# A nanobody against a Microvirga DUF1476 protein

The starting design is a nanobody that sits against helices and the C-terminal tail of a DUF1476 domain-containing protein from Microvirga.

Target: MTLFEDRERAFEQMFAHDEEARFRALARRNRLLGQWAATQLGLKGQKADDYVNEVGRSLVAQVVDAGLVEKLRVDFEAGGVNLSEEQIRQKMAELMAVAVTQVRSSTW

Starting design: QLQLVESGGGLVQAGGSMRLSCAASRNIELMLSGWHRQAPGKQRELVAKIVLRFLSYADSVKGRFTISRDNTKNTVYLQMNSLKVEDTAVYYCAALDVADNETYWGQGTQVTVSS

The predicted pose of the binder on its target:
Amino acid sequence: MTLFEDRERAFEQMFAHDEEARFRALARRNRLLGQWAATQLGLKGQKADDYVNEVGRSLVAQVVDAGLVEKLRVDFEAGGVNLSEEQIRQKMAELMAVAVTQVRSSTW
Amino acid sequence: QLQLVESGGGLVQAGGSMRLSCAASRNIELMLSGWHRQAPGKQRELVAKIVLRFLSYADSVKGRFTISRDNTKNTVYLQMNSLKVEDTAVYYCAALDVADNETYWGQGTQVTVSS
């Protein structure tokens, strides 16, 4: 069992009783991730907005995190961004923590 | 920009029923939407919310109120049955873009329940 699999299981256990909060956290995390990735790629204006929306659509398409990591890895390689799969996964975990905090502080 | 317009409020006798409507200016299917209310001298409180298939109600309204959504009309409804005097409040439609963590509010509609 890998460290990655352990973190994924811990997240699922944290939200096992609140599927709405899990959906909100994933949606927020993917928006933050798209914004970060667009910045790494040097995208501006509409191109950045389009990229952020593309990353966010992975949640609606039910793309799992491994598929999202692969998308970012491919896009970074094509864009000359020197970030490894491990670094991408670390950023995703960091942004998930931010997203969870933002969802929990909501008045909803 | 998202605009929310409430309708359906007014005066109703205790034990009666009323349906509130909230028309959105664009599609809200993937937004968290719902109703808050504020009674005189009290803080605004969540009444009911809906996102995708997930519904939630305040304990004080469970079994009496029903939230629903018609995505083809971009409209959220609150069916209020067995109304009580303590349900008297201004009811606000709200929608949260979960990706941006930003809430949009309607202007509110008064619901008054008389004994």

The binder surrounds the target's Trp108 with Leu32, His36, Leu46, Lys49, Ala94, Leu96 and Thr103. Its CDR2 loop meets target Glu19, Glu20 and Phe23, while CDR3 lies along target Arg24, Ala27, Arg28 and Arg31. Numbering is sequential along each chain and follows no antibody scheme.

All structures and changes in binding described here are computed, not measured. Each variant mutates the best binder so far, called the reference, and is compared with it.

## Around the target's Phe23 and Trp108

With isoleucine in place of Leu32 and threonine in place of Ser33, the predicted interaction is essentially undisturbed. Isoleucine lies against target Arg24 and Trp108 as leucine does, and position 33 still only grazes that tryptophan. The starting design remains the reference.

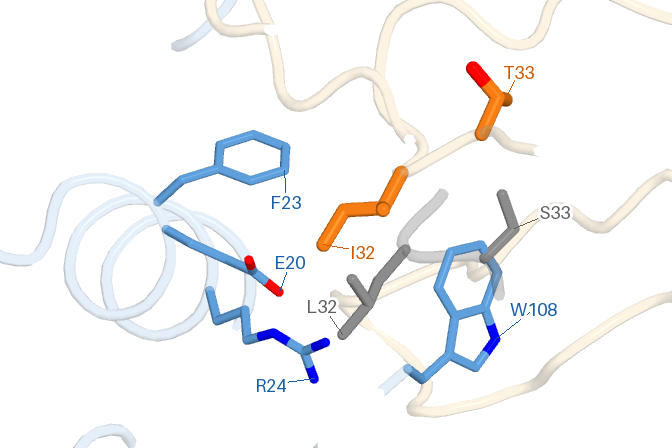
Ile32 and Thr33 near target Glu20, Phe23, Arg24 and Trp108, with old side chains gray, new ones orange and target residues blue. The close-ups each come from a single predicted structure, whose polar contacts are dashed; the text follows the consensus of the predictions, so the two can differ.

In silico, alanine in place of Val51 and isoleucine in place of Leu96 should raise affinity greatly. Alanine keeps contact with target Phe23 but leaves target Glu20, while isoleucine stays against target Trp108. Elsewhere, binder Glu29 gains a salt bridge to target Arg57, and binder Lys49 is no longer near the like charge of target Arg24. The new shapes may let the loops settle better, though neither mutation is isolated. This variant becomes the reference.

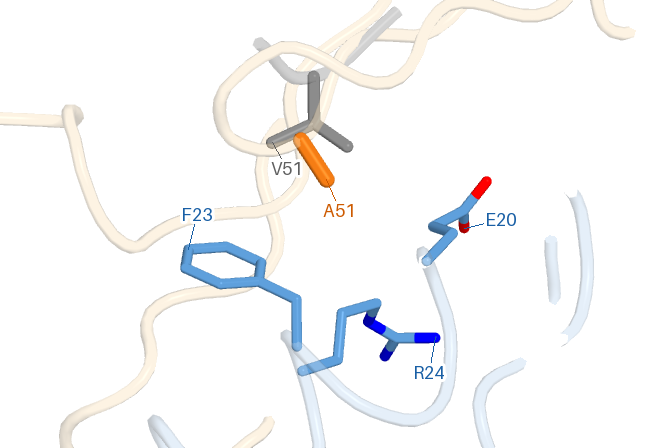
Alanine in place of Val51, near target Glu20, Phe23 and Arg24.

The binder is altered by isoleucine in place of Leu32 and leucine in place of Ile96. Its modelled grip is thereby much loosened. Ile32 adds contacts with target Glu20 and Phe23, but binder Val98 loses its backbone hydrogen bond to target Arg28. Since Ile32 is tolerated earlier, suspicion falls on the reversal at 96, although the surroundings now differ.

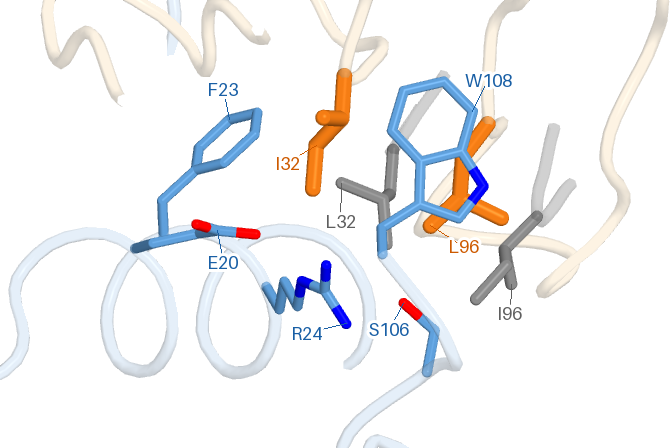
The mutations to Ile32 and Leu96, with target Glu20, Phe23, Arg24 and Trp108.

## CDR2 and CDR3 along the helices

With arginine in place of Phe54 and leucine in place of Asn101, the binder is predicted to fall far below the reference. There, Phe54 covers target Glu19, Glu20 and Phe23, and Asn101 hydrogen-bonds to the backbone of target Gln102. The variant cannot be placed reliably, so blaming the loss of these contacts is only an inference.

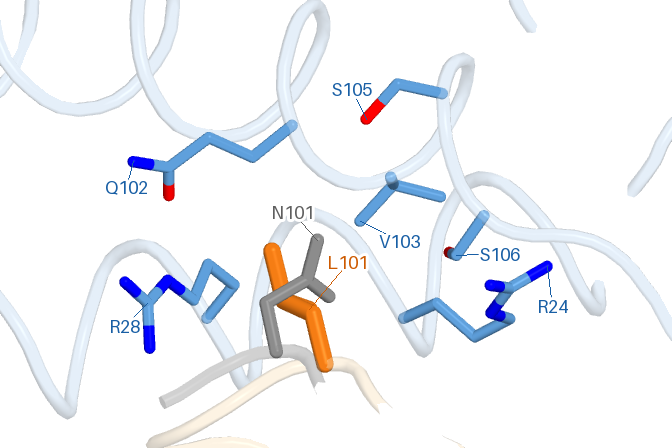
Leucine in place of Asn101, with target Arg24, Arg28 and Gln102.

Taken together, glutamine in place of Phe54 and arginine in place of Asn101 are predicted to disfavor binding strongly. Again no dependable arrangement emerges. Losing the aromatic ring may be costly, as may putting a positive charge near target Arg24 and Arg28.

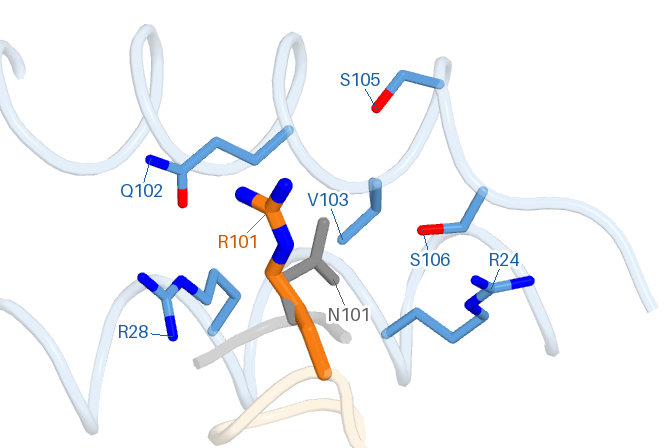
Arginine in place of Asn101, with target Arg24, Arg28 and Gln102.

Due to aspartate in place of Asn27 and tryptophan in place of Val98, the computed interaction is severely undermined. Aspartate turns a glancing contact with target Arg57 into a salt bridge. Tryptophan keeps the backbone hydrogen bond to target Arg28 but trades packing there for target Arg31 and Gly56. These seemingly useful contacts do not explain the loss.

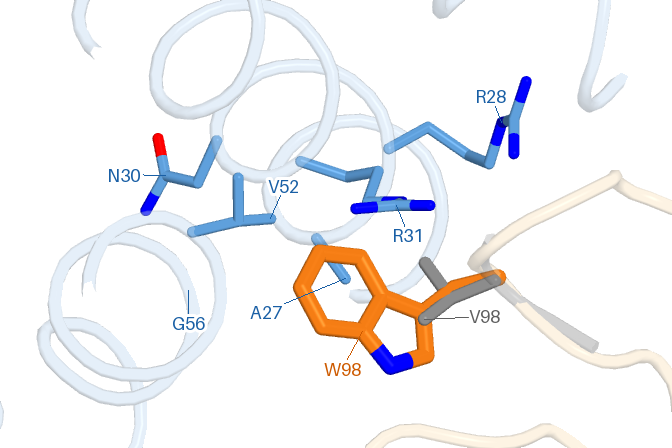
Tryptophan in place of Val98, with target Ala27, Arg28, Arg31 and Gly56.

## The pocket for the target's tail

In silico, glutamine in place of Gly34 and asparagine in place of Ala94 should lower affinity sharply. Alanine rests against target Trp108 and glycine brushes it, whereas neither replacement holds a steady target contact. The binder shifts, and its His36 also loses the tryptophan. Larger polar groups probably fit this pocket poorly.

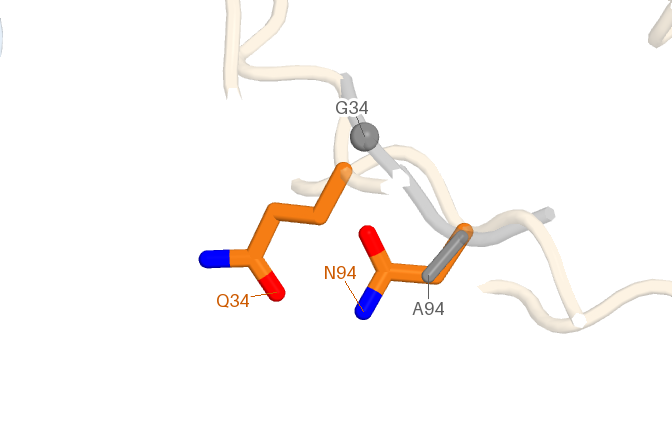
The mutations to Gln34 and Asn94, with the old binder laid onto the new pose.

The binder receives leucine in place of Ser33 and glutamate in place of Ile96. Its predicted hold weakens greatly. Position 33 stays marginal, while glutamate still touches target Trp108 and adds a hydrogen bond to it. That bond may not repay the cost of stripping water from a charge in a largely nonpolar pocket.

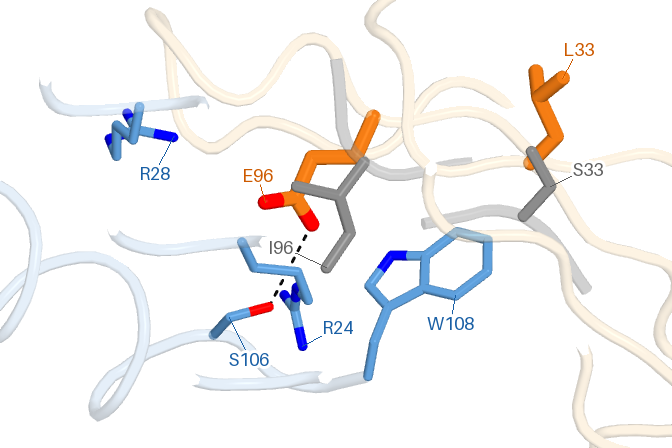
The mutations to Leu33 and Glu96, with target Arg24, Arg28, Ser106 and Trp108.

## Beside the target's Arg28 and Arg31

With glutamate in place of Ala99 and threonine in place of Asp100, the binder is expected to outbind the reference. Glutamate preserves the backbone hydrogen bond to target Arg28 and adds packing against target Arg31, while position 100 remains peripheral. An acidic side chain plausibly suits this basic patch, although it forms no salt bridge. Binder Leu52 and Arg53 also gain contacts with target Leu59. Both mutations pass into the new reference.

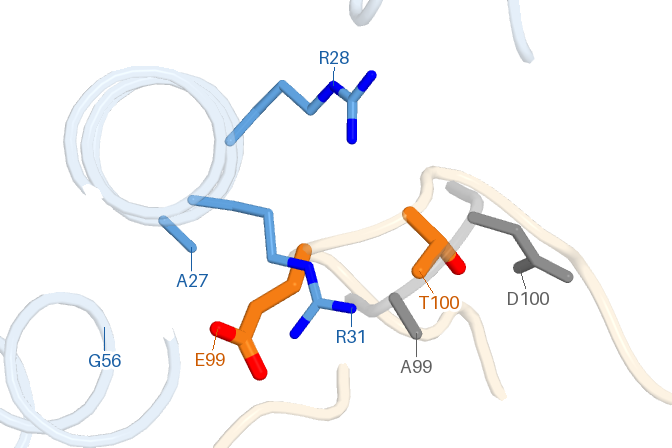
The mutations to Glu99 and Thr100 near target Ala27, Arg28 and Arg31, with the old binder laid onto the new pose.

As a pair, tyrosine in place of Met31 and leucine in place of Asn101 appear to disfavor modelled binding. Tyrosine loses methionine's faint touch on target Phe23, while leucine lies more closely against target Arg28 and Gln102. The cost may arise elsewhere, as binder Glu29 releases target Arg57 and Val60.

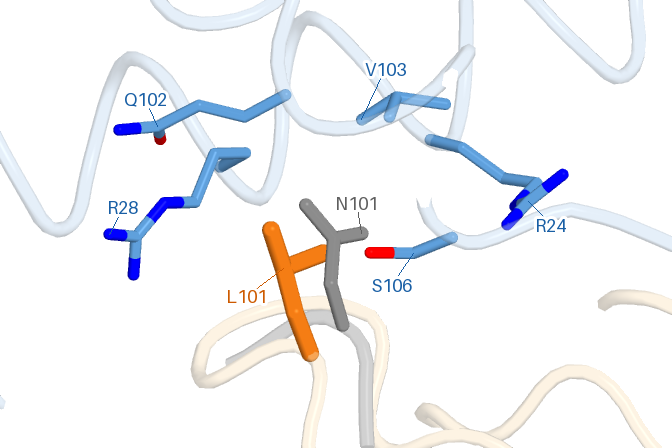
Leucine in place of Asn101, with target Arg28, Gln102 and Val103.

## CDR1 and the target's Arg57

Due to leucine in place of Glu29 and isoleucine in place of Ala94, the predicted interaction is greatly weakened. Leucine cannot keep the salt bridge to target Arg57 and only skims target Val60. Isoleucine still contacts target Trp108 but may crowd it, so either mutation could be responsible.

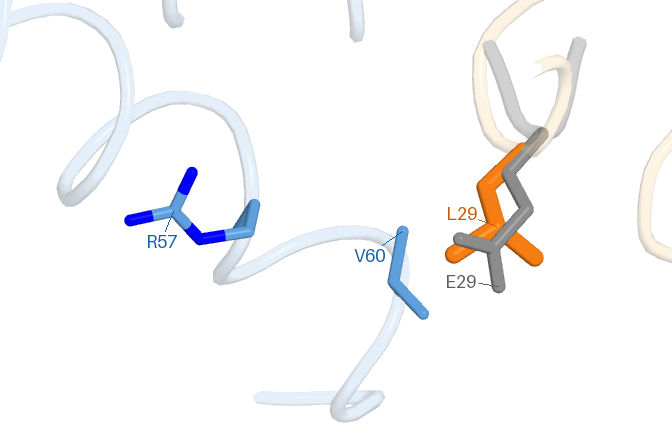
Leucine in place of Glu29, with target Arg57 and Val60.

In silico, methionine in place of Glu29 and isoleucine in place of Leu32 should reduce affinity steeply. Methionine retains contact with target Val60, and isoleucine adds target Phe23 and Arg24. The salt bridge to target Arg57 is again missing, which suggests that nonpolar contact cannot replace the charge at 29.

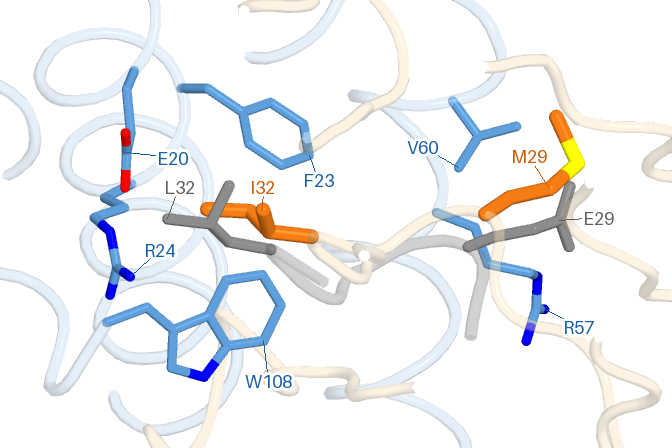
The mutations to Met29 and Ile32, with target Phe23, Arg24, Arg57, Val60 and Trp108.

## The CDR2 edge and the flanks of CDR3

The binder is altered by asparagine in place of Arg53 and leucine in place of Phe54. Its computed grip is thereby loosened. Asparagine gives up arginine's hydrogen bond to the backbone of target Leu59 and its contact with target Gln62. Leucine keeps target Glu19 but loses target Glu20 and Phe23, so both replacements seem to lack reach.

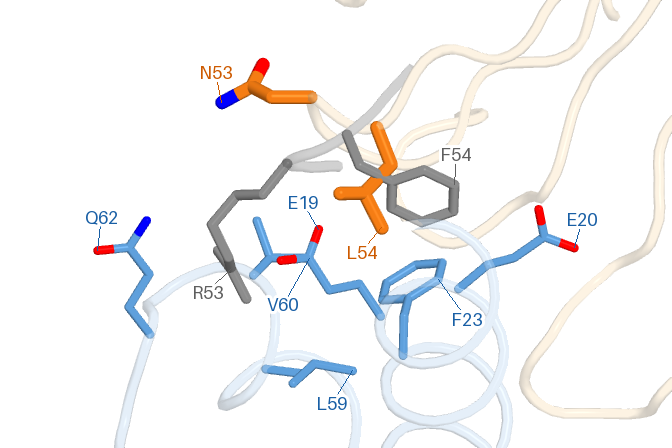
The mutations to Asn53 and Leu54, with target Glu19, Glu20, Phe23, Leu59 and Gln62.

With valine in place of Ser33 and glutamate in place of Thr103, the binder is predicted to underperform the reference. Position 33 still hardly meets target Trp108, while glutamate turns a light touch into a hydrogen bond with it. However, binder Leu52 and Arg53 lose their hold around target Leu59, which may outweigh that gain.

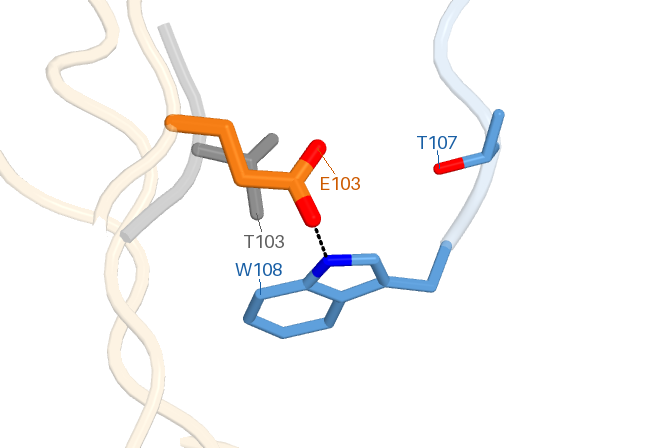
Glutamate in place of Thr103, with target Thr107 and Trp108.

Taken together, aspartate in place of Phe54 and aspartate in place of Glu99 are expected to disfavor binding heavily. Asp99 gains a salt bridge to target Arg31, but Asp54 exchanges broad aromatic packing for a negative charge beside target Glu19. Repulsion and lost packing probably dominate.

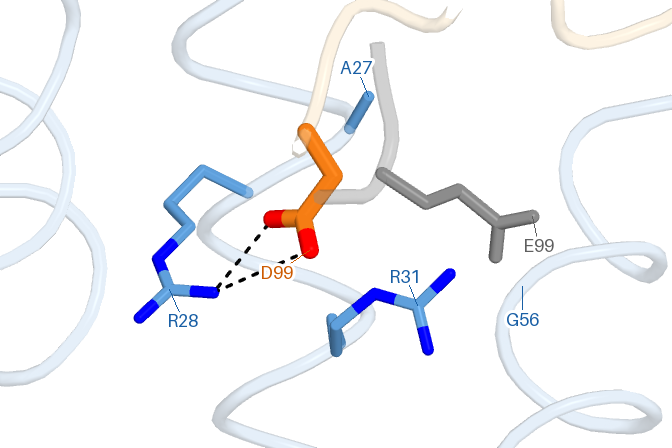
Aspartate in place of Glu99, with target Ala27, Arg28 and Arg31.

Due to tryptophan in place of Ala94 and leucine in place of Asn101, the modelled interaction is severely undermined. In the reference, Ala94 sits against target Trp108 and Asn101 makes only light contacts. The variant has no reliable placement to inspect. Because an earlier Leu101 variant still docks, overfilling the pocket at 94 is a plausible cause.

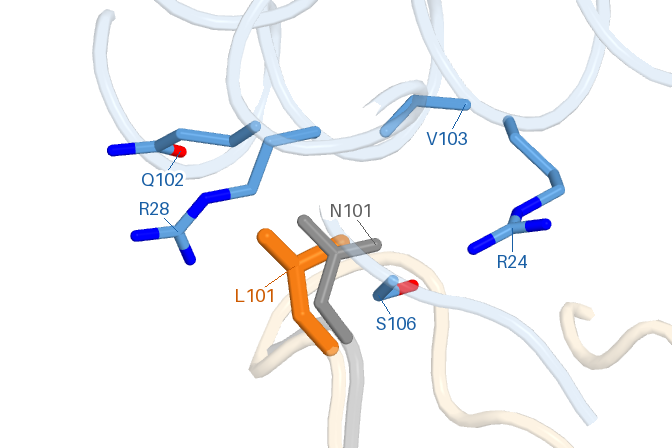
Leucine in place of Asn101 near target Arg24, Arg28 and Gln102, with the variant laid onto the earlier design's pose.

## The whole interface

The best design carries alanine in place of Val51, isoleucine in place of Leu96, glutamate in place of Ala99 and threonine in place of Asp100. It is predicted to bind far better than the start, and its interface is modelled with confidence.

Final design: QLQLVESGGGLVQAGGSMRLSCAASRNIELMLSGWHRQAPGKQRELVAKIALRFLSYADSVKGRFTISRDNTKNTVYLQMNSLKVEDTAVYYCAAIDVETNETYWGQGTQVTVSS

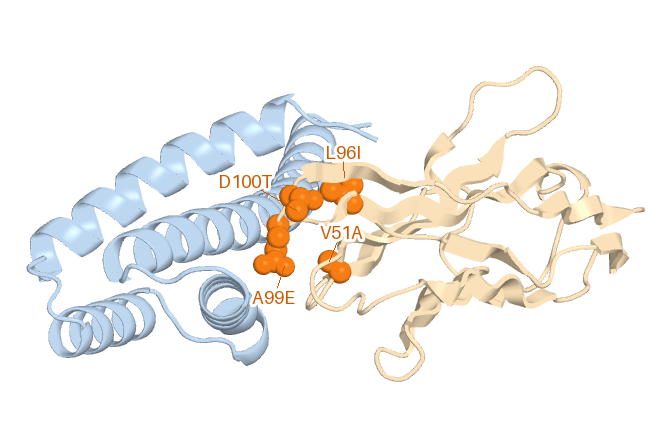
The final complex, with the target pale blue, the binder pale orange and side chains that differ from the start as orange spheres.

The predictions favor a snug, largely nonpolar pocket for target Trp108, formed by binder Leu32, His36, Lys49, Ile96, Trp105 and a small Ala94. They also favor hydrophobic cover for target Phe23 from binder Leu30, Ala51, Leu52, Val98 and an aromatic Phe54. Around these patches, binder Glu29 pairs with target Arg57, binder Lys49 pairs with target Glu20, binder Glu99 lies against target Arg31, and binder Arg53 reaches the backbone of target Leu59.

Because the mutations come in pairs, preferences at single positions remain inferences. On the binder, the predictions discourage added bulk at 94 or 98, a negative charge at 96, and removal of the acid at 29 or the ring at 54. They favor keeping these features together over adding a hydrogen bond or salt bridge at their expense.